The starting design is an antibody Fv that sits over a loop and neighbouring strands of its target, a resolvase/invertase-type recombinase catalytic domain-containing protein from Hyphomonadaceae. All structures and outcomes here are computed predictions, untested by experiment.

Target: MKSVNFCGQSGREFKFDRISPDSNWAAQQGIALFVAHTGFGWRIIRIVELDGRTDNVQPIWAWRDAQRYGARAVFFAQCDRILDRKTSIADLRSGLDPVCDTQRASRVA

Starting design: VH: QVQLQESGPGLVKPSQTLSLTCSFSGFPLNALTIAIGWIRQPSGKGLEWLAYIDVADEKGYNPSLKSRLTISKDTSKNQVSLKITSVTAADTAVYFCARAFNQSIDYWGQGTLVTVSS VL: DIQMTQSTSSLSASVGDRVTITCRASQRIIGILAWYQQKPGKAVKLLIYYADKLKSGVPSRFSGSGSGTDYTLTISSLQQEDFATYFCQQYFSDPTTFGQGTKLEIK

A model of the two together, with the target as the first chain:
Amino acid sequence: MKSVNFCGQSGREFKFDRISPDSNWAAQQGIALFVAHTGFGWRIIRIVELDGRTDNVQPIWAWRDAQRYGARAVFFAQCDRILDRKTSIADLRSGLDPVCDTQRASRVA
Amino acid sequence: QVQLQESGPGLVKPSQTLSLTCSFSGFPLNALTIAIGWIRQPSGKGLEWLAYIDVADEKGYNPSLKSRLTISKDTSKNQVSLKITSVTAADTAVYFCARAFNQSIDYWGQGTLVTVSS
Amino acid sequence: DIQMTQSTSSLSASVGDRVTITCRASQRIIGILAWYQQKPGKAVKLLIYYADKLKSGVPSRFSGSGSGTDYTLTISSLQQEDFATYFCQQYFSDPTTFGQGTKLEIK
């Protein structure tokens, strides 16, 4: 499994593992990145918090939505503590400027 | 300050290999959302992307030119190189080195003219 | 391939004018489009990405809009330094492609 770093706005590096979209990734605790990769490089489509709850279907719907914008890969960083996840996501969202977030998803569709 | 600077031969004879080097500074090539690549502009014509390379050594090539293109990097020197084999007059252009972030091109070099002539 | 067409190759305007430059994609690109400014002797600058998001450091007189296949760049009050060539780029689908450019000239 290929590991790569993504940087937040603060300059903090976060280590992510590329995992199969067909795996049980949504049952993990941490942060998922849904990304498009083409011959032109990488585009971050969406950043999602994973709370580890198997009855939480929001990450699966977010993945299906991200696929409409070209996402084909999932990157995961384990993060068990909820406060750390939320802080890290805010940092990553600012630094990575994903295609979709609450406000920008309506602009792309 | 993010800077990219192209270096090339100026003049290349037909059938030879064109070699270009991009030297970059002001950022490390250490994130997947950053790629460095090449775009060219023939005189009186539009822009054409050629290739990109990222931190993971993942490479993309324009399909119409793929058989003639080779991109590589030297991370220790902060350099990215492009080779175009079997050049013809159609390869005469200004060649730009560029940095992509999330696939949009947020920094460009000033360009270097390459002329293919006997 | 997705072709990007800028139907106007040049445009004359005066300082203070409102200027609109258009770009049309041959297929839907769902707003994955950028606008660039090119001046002789200077590096090309990114102005707008994701169709309507202003790159940090770009003056607020620049704005982008559009969806689907039709996109526009607007300069609300033209300044002397804005005379340049402007082109769009789709980066939704391989290969990434560019419009041919619209040269904005002093009237």
């Amino acid at each position: 499994m290929k590991s790569v770093n993504f940087c937040g706005q603060s300059g903090r590096e976060f280590k992510f593992d590329r995992i199969s979209p067909d795996s049980n990734w949504a049952a993990q605790q941490g942060i998922a990145l849904f990304v498009a990769h083409t011959g032109f490089g990488w585009r971050i489509i969406r950043i999602v918090e994973l709370d580890g709850r198997t009855d939480n279907v929001q990450p699966i719907w977010a993945w299906r939505d991200a696929q409409r914008y070209g996402a084909r890969a999932v990157f995961f960083a384990q993060c068990d503590r909820i406060l750390d996840r939320k802080t890290s996501i805010a940092d990553l969202r600012s630094g990575l400027d994903p295609v979709c977030d609450t406000q920008r998803a309506s602009r792309v569709a | 300050q993010v800077q990219l600077q192209e270096s090339g031969p100026g003049l290349v004879k037909p059938s030879q290999t064109l070699s270009l080097t991009c030297s970059f500074s002001g950022f490390p090539l250490n994130a997947l959302t950053i790629a460095i690549g090449w775009i060219r502009q023939p005189s009186g014509k539009g822009l054409e992307w050629l290739a990109y390379i990222d931190v993971a050594d993942e490479k993309g090539y324009n399909p119409s030119l793929k058989s003639r293109l080779t991109i590589s990097k030297d991370t220790s020197k902060n350099q990215v190189s492009l080779k175009i084999t079997s050049v013809t007059a159609a390869d005469t252009a200004v060649y730009f080195c560029a940095r992509a972030f999330n696939q949009s091109i947020d920094y460009w070099g000033q360009g270097t003219l390459v002329t293919v002539s006997s | 391939d997705i072709q990007m067409t800028q139907s106007t190759s040049s445009l004359s305007a005066s300082v203070g004018d409102r200027v609109t430059i258009t770009c049309r994609a041959s297929q839907r690109i769902i707003g994955i489009l950028a606008w660039y400014q090119q001046k002789p002797g200077k590096a090309v600058k990114l102005l707008i990405y994701y169709a309507d998001k202003l790159k940090s450091g770009v003056p607020s007189r620049f704005s982008g809009s559009g969806s689907g296949t039709d996109y526009t760049l607007t300069i609300s009050s033209l300044q002397q330094e804005d005379f340049a060539t402007y082109f769009c780029q789709q980066y939704f689908s391989d290969p990434t492609t560019f419009g041919q450019g619209t040269k904005l000239e002093i009237k």

Numbering is sequential along each chain. Binder residues are marked HC (heavy chain) or LC (light chain); unmarked residues are the target's. Both chains surround Phe40 and Arg43, while the HC covers Val4, Phe6 and Trp42 and the LC meets Asp97 and Val99.

## Candidate 1

HC N102L replaces an asparagine hydrogen-bonded to the backbone of Ile44, Leu96 and Asp97; LC Y50M replaces a tyrosine contacting Asp97, Val99 and Arg104. Bearing both, the binder is predicted to bind far less strongly than the start. No reliable pose emerges, though leucine's inability to form side-chain hydrogen bonds may contribute.

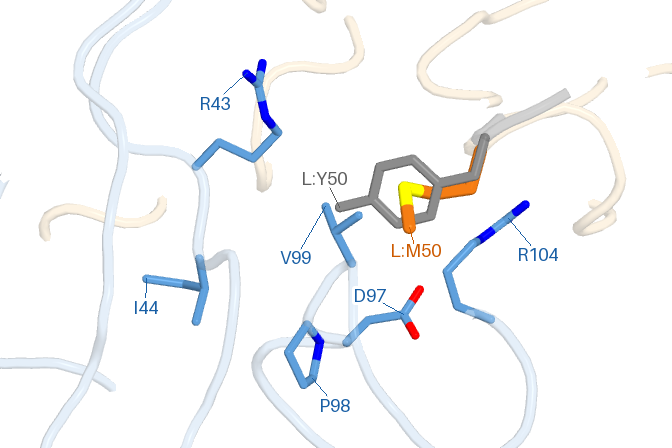
LC Y50M near Asp97, Val99 and Arg104, with the old side chain gray, the new orange and target residues blue. Here and below, any dashes link polar atoms that lie close in one sampled model; some don't hold up in repeat predictions, and the text doesn't count them.

## Candidate 2

HC Y61W alters a residue without lasting target contact, and LC Y91L removes a ring lying against Phe40 and Arg43. If these go ahead, the start is expected to remain the better binder. The new placement is uncertain, leaving the cause open.

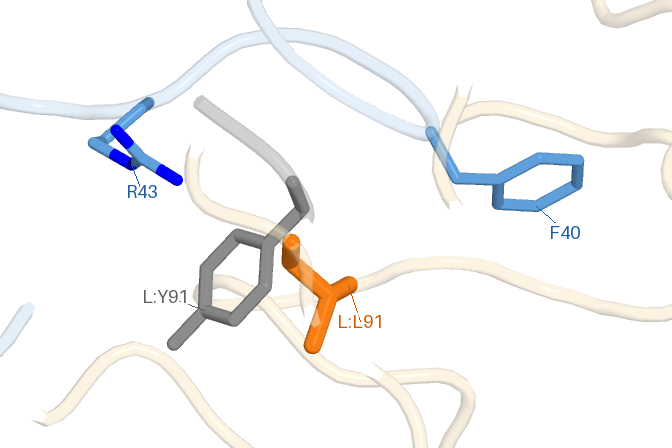
LC Y91L beside Phe40 and Arg43.

## Candidate 3

HC Q103S shortens a glutamine contacting Thr38 and Phe40 through Arg43; LC K53R replaces a lysine paired with Asp97. With both, the modelled binder grips far better, and they are carried forward. HC Ser103 still bonds to Arg43 and pairs backbone to backbone with Trp42. LC Arg53 keeps the salt bridge and hydrogen-bonds to the backbone of Asp97, Pro98 and Val99. Serine's compactness and arginine's extra donors may both help.

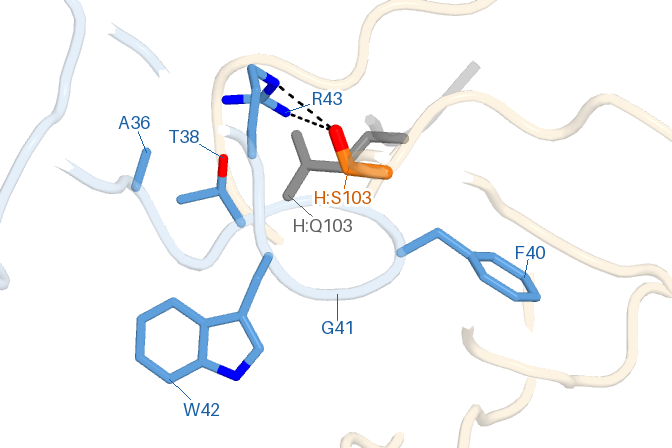
HC Q103S among Thr38, Phe40, Trp42 and Arg43.

## Candidate 4

HC D54L, LC R53T and LC Y91F change, respectively, a marginal Trp42 contact, the Asp97 salt bridge and a residue whose backbone bonds to Thr38 and Arg43. With these, predicted binding weakens sharply. The pose is unresolved, but threonine cannot supply arginine's charge or reach.

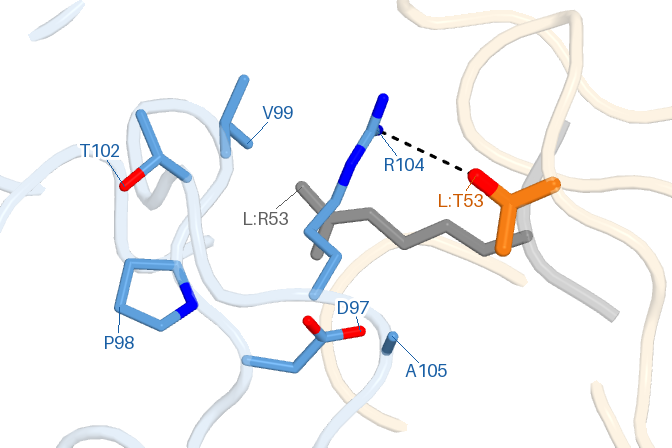
LC R53T near Asp97, Pro98 and Val99.

## Candidate 5

LC R53Y replaces the same arginine, and LC F92H a residue whose backbone bonds to Thr38. In the prediction, this binder greatly underperforms the best design so far. LC Tyr53 rests against Arg104 and Arg107, while LC His92 only grazes Thr38. The lost polar bonds probably outweigh the new packing.

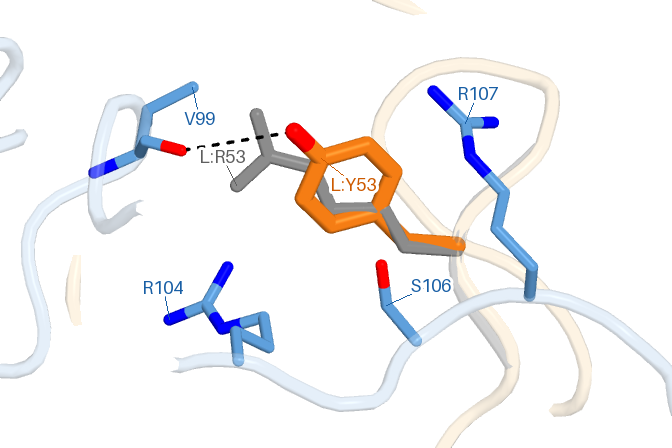
LC R53Y near Arg104 and Arg107, with the old binder overlaid on the new pose.

## Candidate 6

HC G37M enlarges a glycine at the edge of Phe40, and HC S103D puts a charge on Arg43's hydrogen-bond partner. Versus the best design so far, this variant is predicted to be much weaker. No dependable pose results; crowding or a buried carboxylate could be responsible.

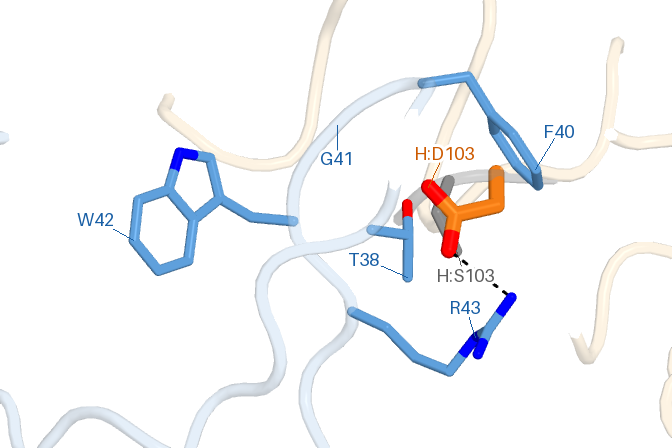
HC S103D beside Phe40, Trp42 and Arg43.

## Candidate 7

LC I32M replaces an isoleucine lying against Arg43 and Val99. Bearing this mutation alone, the binder is expected to bind less strongly. Methionine keeps both contacts, but HC Ser103 loses its bonds to Trp42 and Arg43, suggesting that the longer side chain disturbs the neighbouring fit.

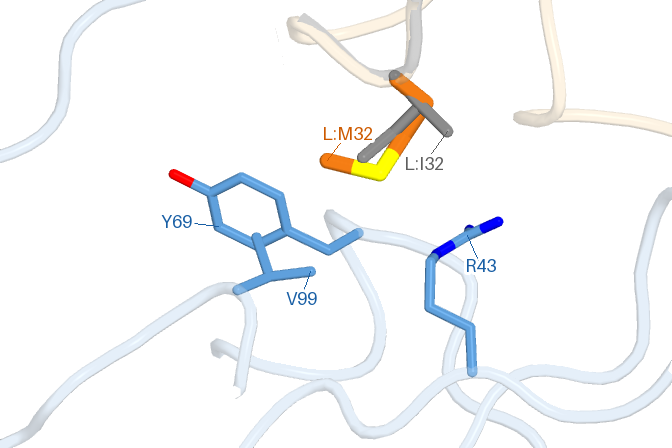
LC I32M beside Arg43 and Val99.

## Candidate 8

HC A100L enlarges an alanine touching Phe40; LC Y50E removes a ring resting on Arg43 and Val99. If both go ahead, the best design so far is predicted to remain far stronger. HC Leu100 still touches Phe40, and LC Glu50 gains an Arg107 salt bridge but leaves Arg43. HC Ser103 also loses its Arg43 bond, so a looser hold there may be the cost.

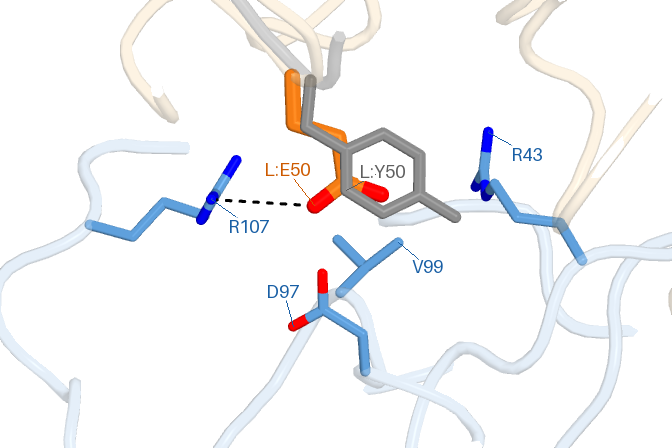
LC Y50E among Arg43, Val99 and Arg107.

## Candidate 9

HC G37K replaces the glycine bordering Phe40, and LC Y91F strips the hydroxyl from the tyrosine backbone-bonded to Thr38 and Arg43. With these, the modelled binder grips far worse. HC Lys37 reaches Phe40, but HC Ile39 and HC Ala100 lose it, and LC Phe91 lacks the Thr38 bond. Lysine plausibly intrudes on a hydrophobic pocket.

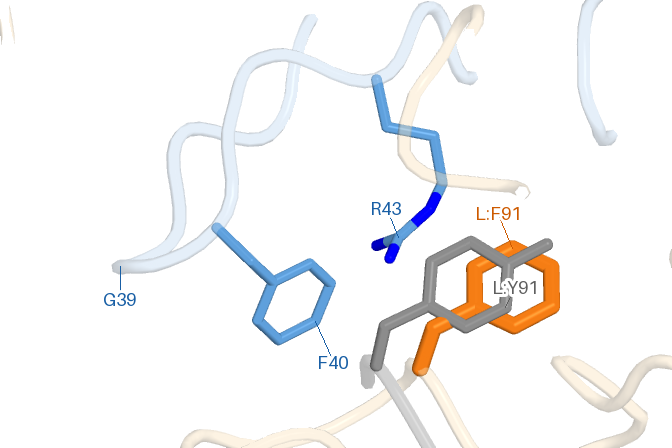
LC Y91F beside Phe40 and Arg43.

## Candidate 10

LC R28S, Y50I and R53Q alter a glancing Ala109 contact, the ring on Arg43 and Val99, and the Asp97 salt bridge. With all three, computed binding weakens. Of the new residues, only LC Ile50 holds a contact, with Val99, so lost pairing and packing are likely causes.

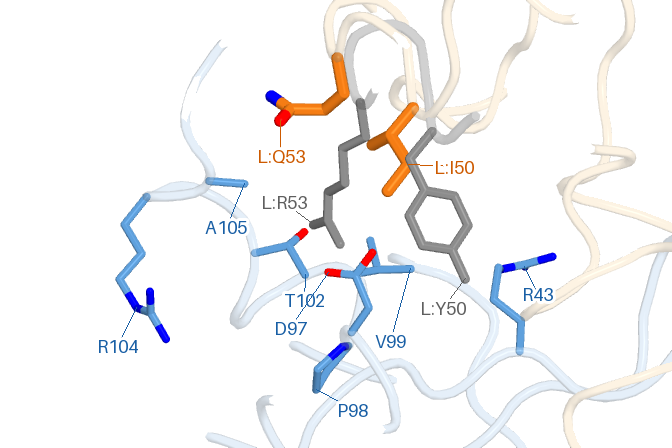
LC R53Q and Y50I near Arg43, Asp97 and Val99.

## Candidate 11

HC T33V changes a Phe6 contact, and HC S103T adds a methyl to the serine bonded to Trp42 and Arg43. As modelled, the binder performs like the best design so far, and neither mutation is kept. HC Val33 additionally reaches Ile44; HC Thr103 retains the Arg43 bond without the Trp42 backbone pairing. Gains and losses may cancel.

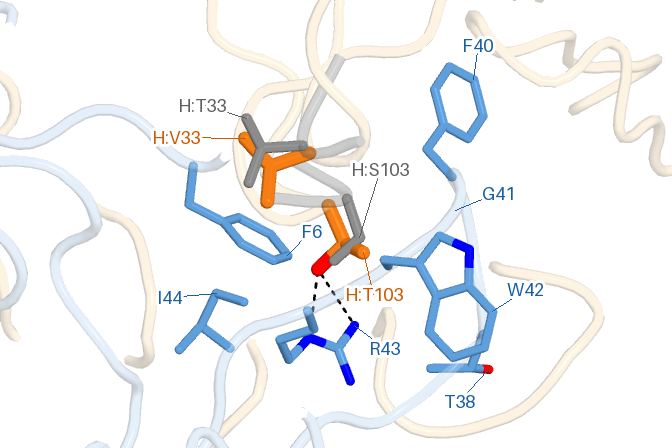
HC S103T and T33V near Phe6, Trp42, Arg43 and Ile44.

## Candidate 12

HC A100S adds a hydroxyl beside Phe40, and LC F92Q replaces a backbone partner of Thr38. Versus the best design so far, this variant is predicted to bind about equally well, and it is set aside. HC Ser100 bonds to the Phe40 backbone, perhaps offsetting the Thr38 bond that LC Gln92 loses.

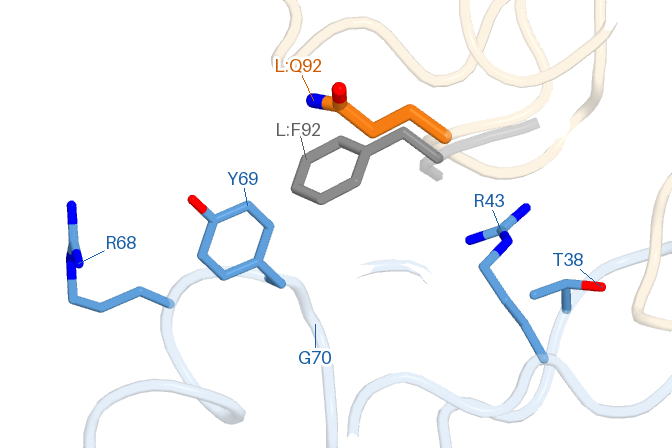
LC F92Q near Thr38, Arg43 and Tyr69.

## Candidate 13

LC A51T changes an alanine with no persistent target contact. Bearing it, the binder has essentially unchanged predicted strength, and the mutation is not retained. Threonine also stays clear of the target, which probably explains the tolerance.

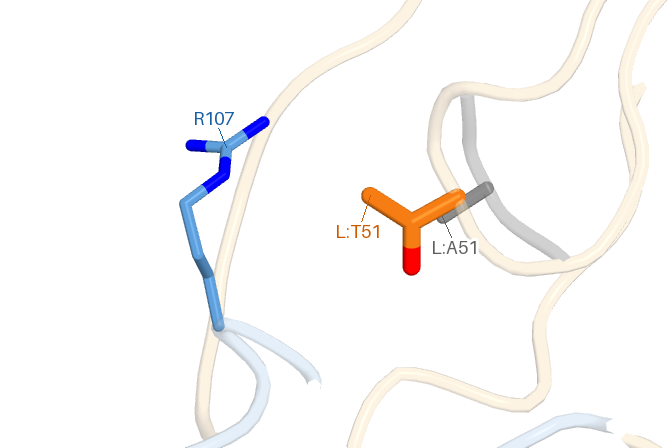
LC A51T with Arg107.

## Candidate 14

HC L32V shortens a leucine against Val4, Phe6, Trp42 and Phe75; LC R53D reverses the charge facing Asp97. If these go ahead, the best design so far is expected to stay far stronger. HC Val32 misses Phe75, and LC Asp53, despite pairing with Arg104 and Arg107, sits near Asp97. Repulsion and lost packing may both count.

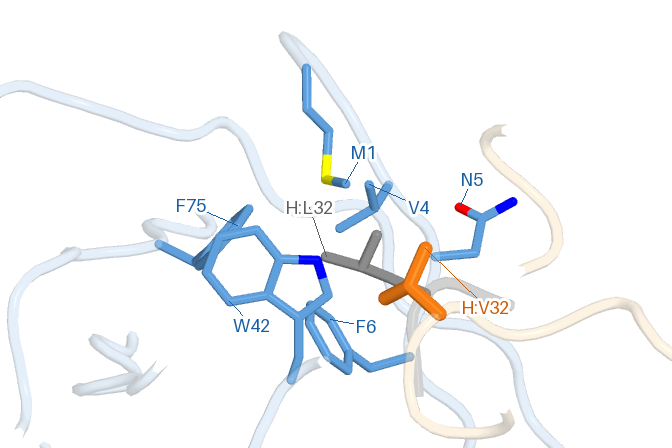
HC L32V among Val4, Phe6, Trp42 and Phe75.

## Candidate 15

HC A31D, T33V and Y52F change an alanine grazing Asn5, the threonine on Phe6, and a tyrosine that bonds to His37 and touches Phe40 and Gly41. With these, the modelled binder grips better, and all are carried forward. HC Asp31 bonds to the Cys7 backbone, HC Val33 spans Phe6, Ile44 and Leu96, and HC Phe52 loses the His37 bond but adds Gly39. Nearby, HC Asn30 bonds to Glu13 and HC Leu32 to Asn5. Broader strand contact probably helps, though no mutation is isolated.

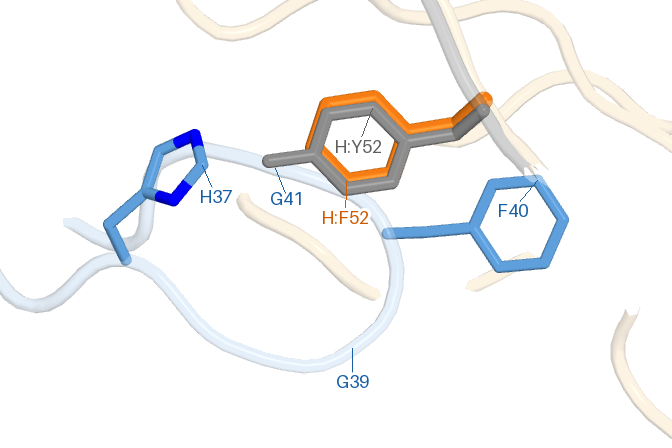
HC Y52F beside His37, Gly39, Phe40 and Gly41.

## Candidate 16

HC I105P replaces an isoleucine touching Phe40. With it, predicted binding improves, and the mutation is kept. Proline preserves that contact, while HC Ser103 gains bonds to the Thr38 and Phe40 backbones and HC Asn102 loses its Asp97 bond. Proline's ring may hold the binder loop in a shape suited to backbone pairing.

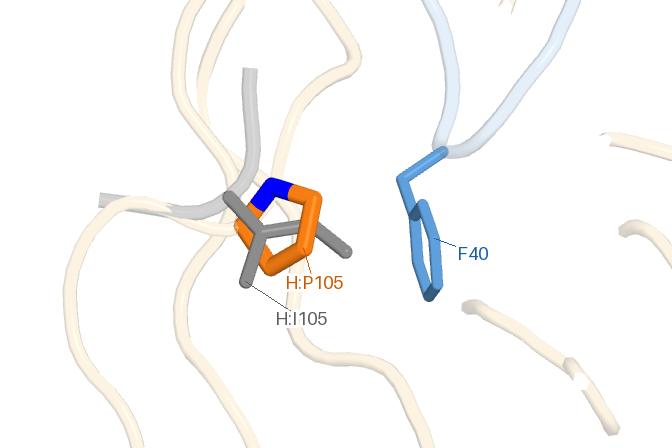
HC I105P beside Phe40.

## Candidate 17

HC F101L, LC Y50R and LC D94E alter residues touching, respectively, Leu96, Arg43 and Val99, and Thr38 and Gly39. By prediction, this binder falls far short of the best design so far. HC Leu101 loses Leu96, LC Arg50 trades its packing for an Asp97 salt bridge, and LC Glu94 bonds to His37 instead of Gly39. The new polar contacts apparently cannot replace aromatic packing.

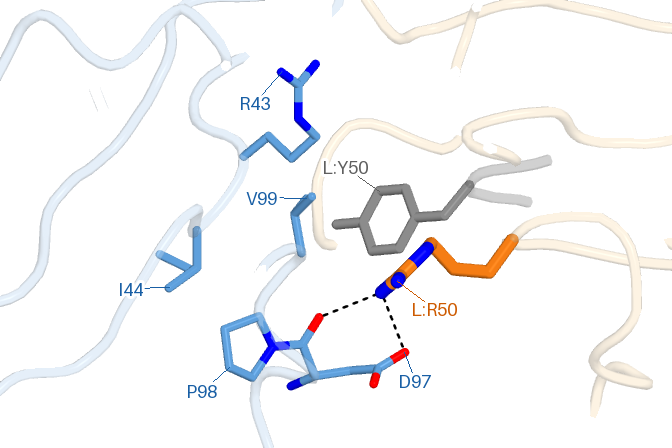
LC Y50R near Arg43, Asp97 and Val99.

## Candidate 18

HC S103F enlarges the serine bonded along the Phe40 loop, LC D52Y changes a residue without stable contact, and LC F92G replaces a backbone partner of Thr38. Versus the best design so far, this variant is expected to be much weaker. Its pose is uncertain, but phenylalanine may not fit where serine does.

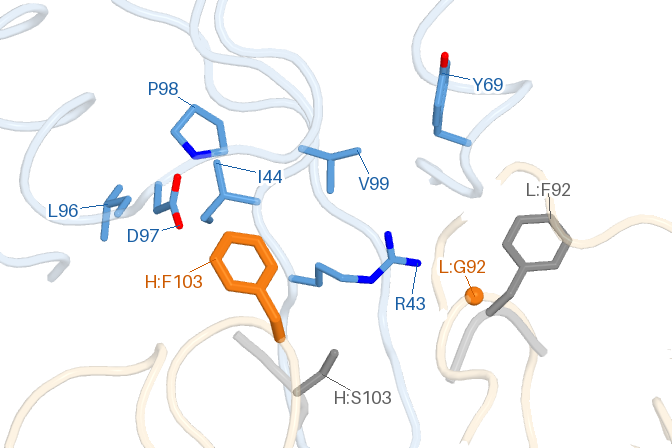
HC S103F and LC F92G with Arg43, Ile44, Tyr69 and Leu96.

## What the target favors

The best design overall is candidate 16, predicted to bind far better than the start. It carries HC A31D, T33V, Y52F, Q103S and I105P, plus LC K53R.

Final design: VH: QVQLQESGPGLVKPSQTLSLTCSFSGFPLNDLVIAIGWIRQPSGKGLEWLAFIDVADEKGYNPSLKSRLTISKDTSKNQVSLKITSVTAADTAVYFCARAFNSSPDYWGQGTLVTVSS VL: DIQMTQSTSSLSASVGDRVTITCRASQRIIGILAWYQQKPGKAVKLLIYYADRLKSGVPSRFSGSGSGTDYTLTISSLQQEDFATYFCQQYFSDPTTFGQGTKLEIK

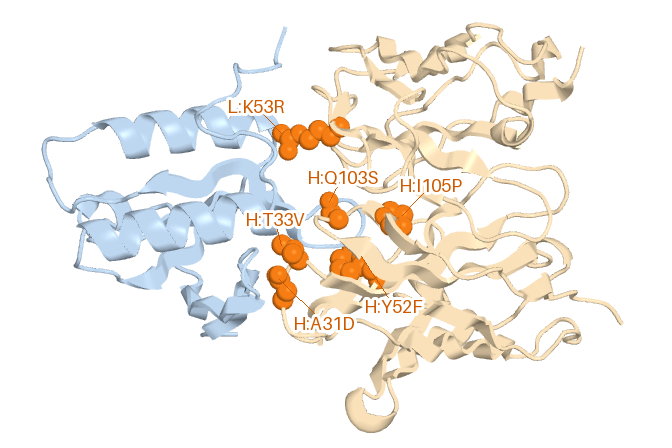
The final complex, with the target pale blue, the binder pale orange and side chains changed from the start as orange spheres.

The predictions favor a snug, largely nonpolar pocket for Phe40, including HC Phe52 and HC Pro105, with HC Gly37 left small. HC 103 suits a small hydroxyl side chain that bonds to Arg43, alongside HC Asn102 bonding to target backbone. Around Phe6 and Leu96, they favor hydrophobic HC Leu32, HC Val33 and HC Phe101, edged by polar HC Asp31. On the other side, LC Arg53 pairs with Asp97, LC Ile32 covers Val99, and LC Tyr50 and LC Tyr91 lie against Arg43.

They disfavor bulk or charge crowded against the Phe40 loop, loss of the positive charge at LC 53, and aromatic packing traded for salt bridges. Because most mutations come in groups, the preferences for HC Pro105 over isoleucine and LC Ile32 over methionine have the most direct support.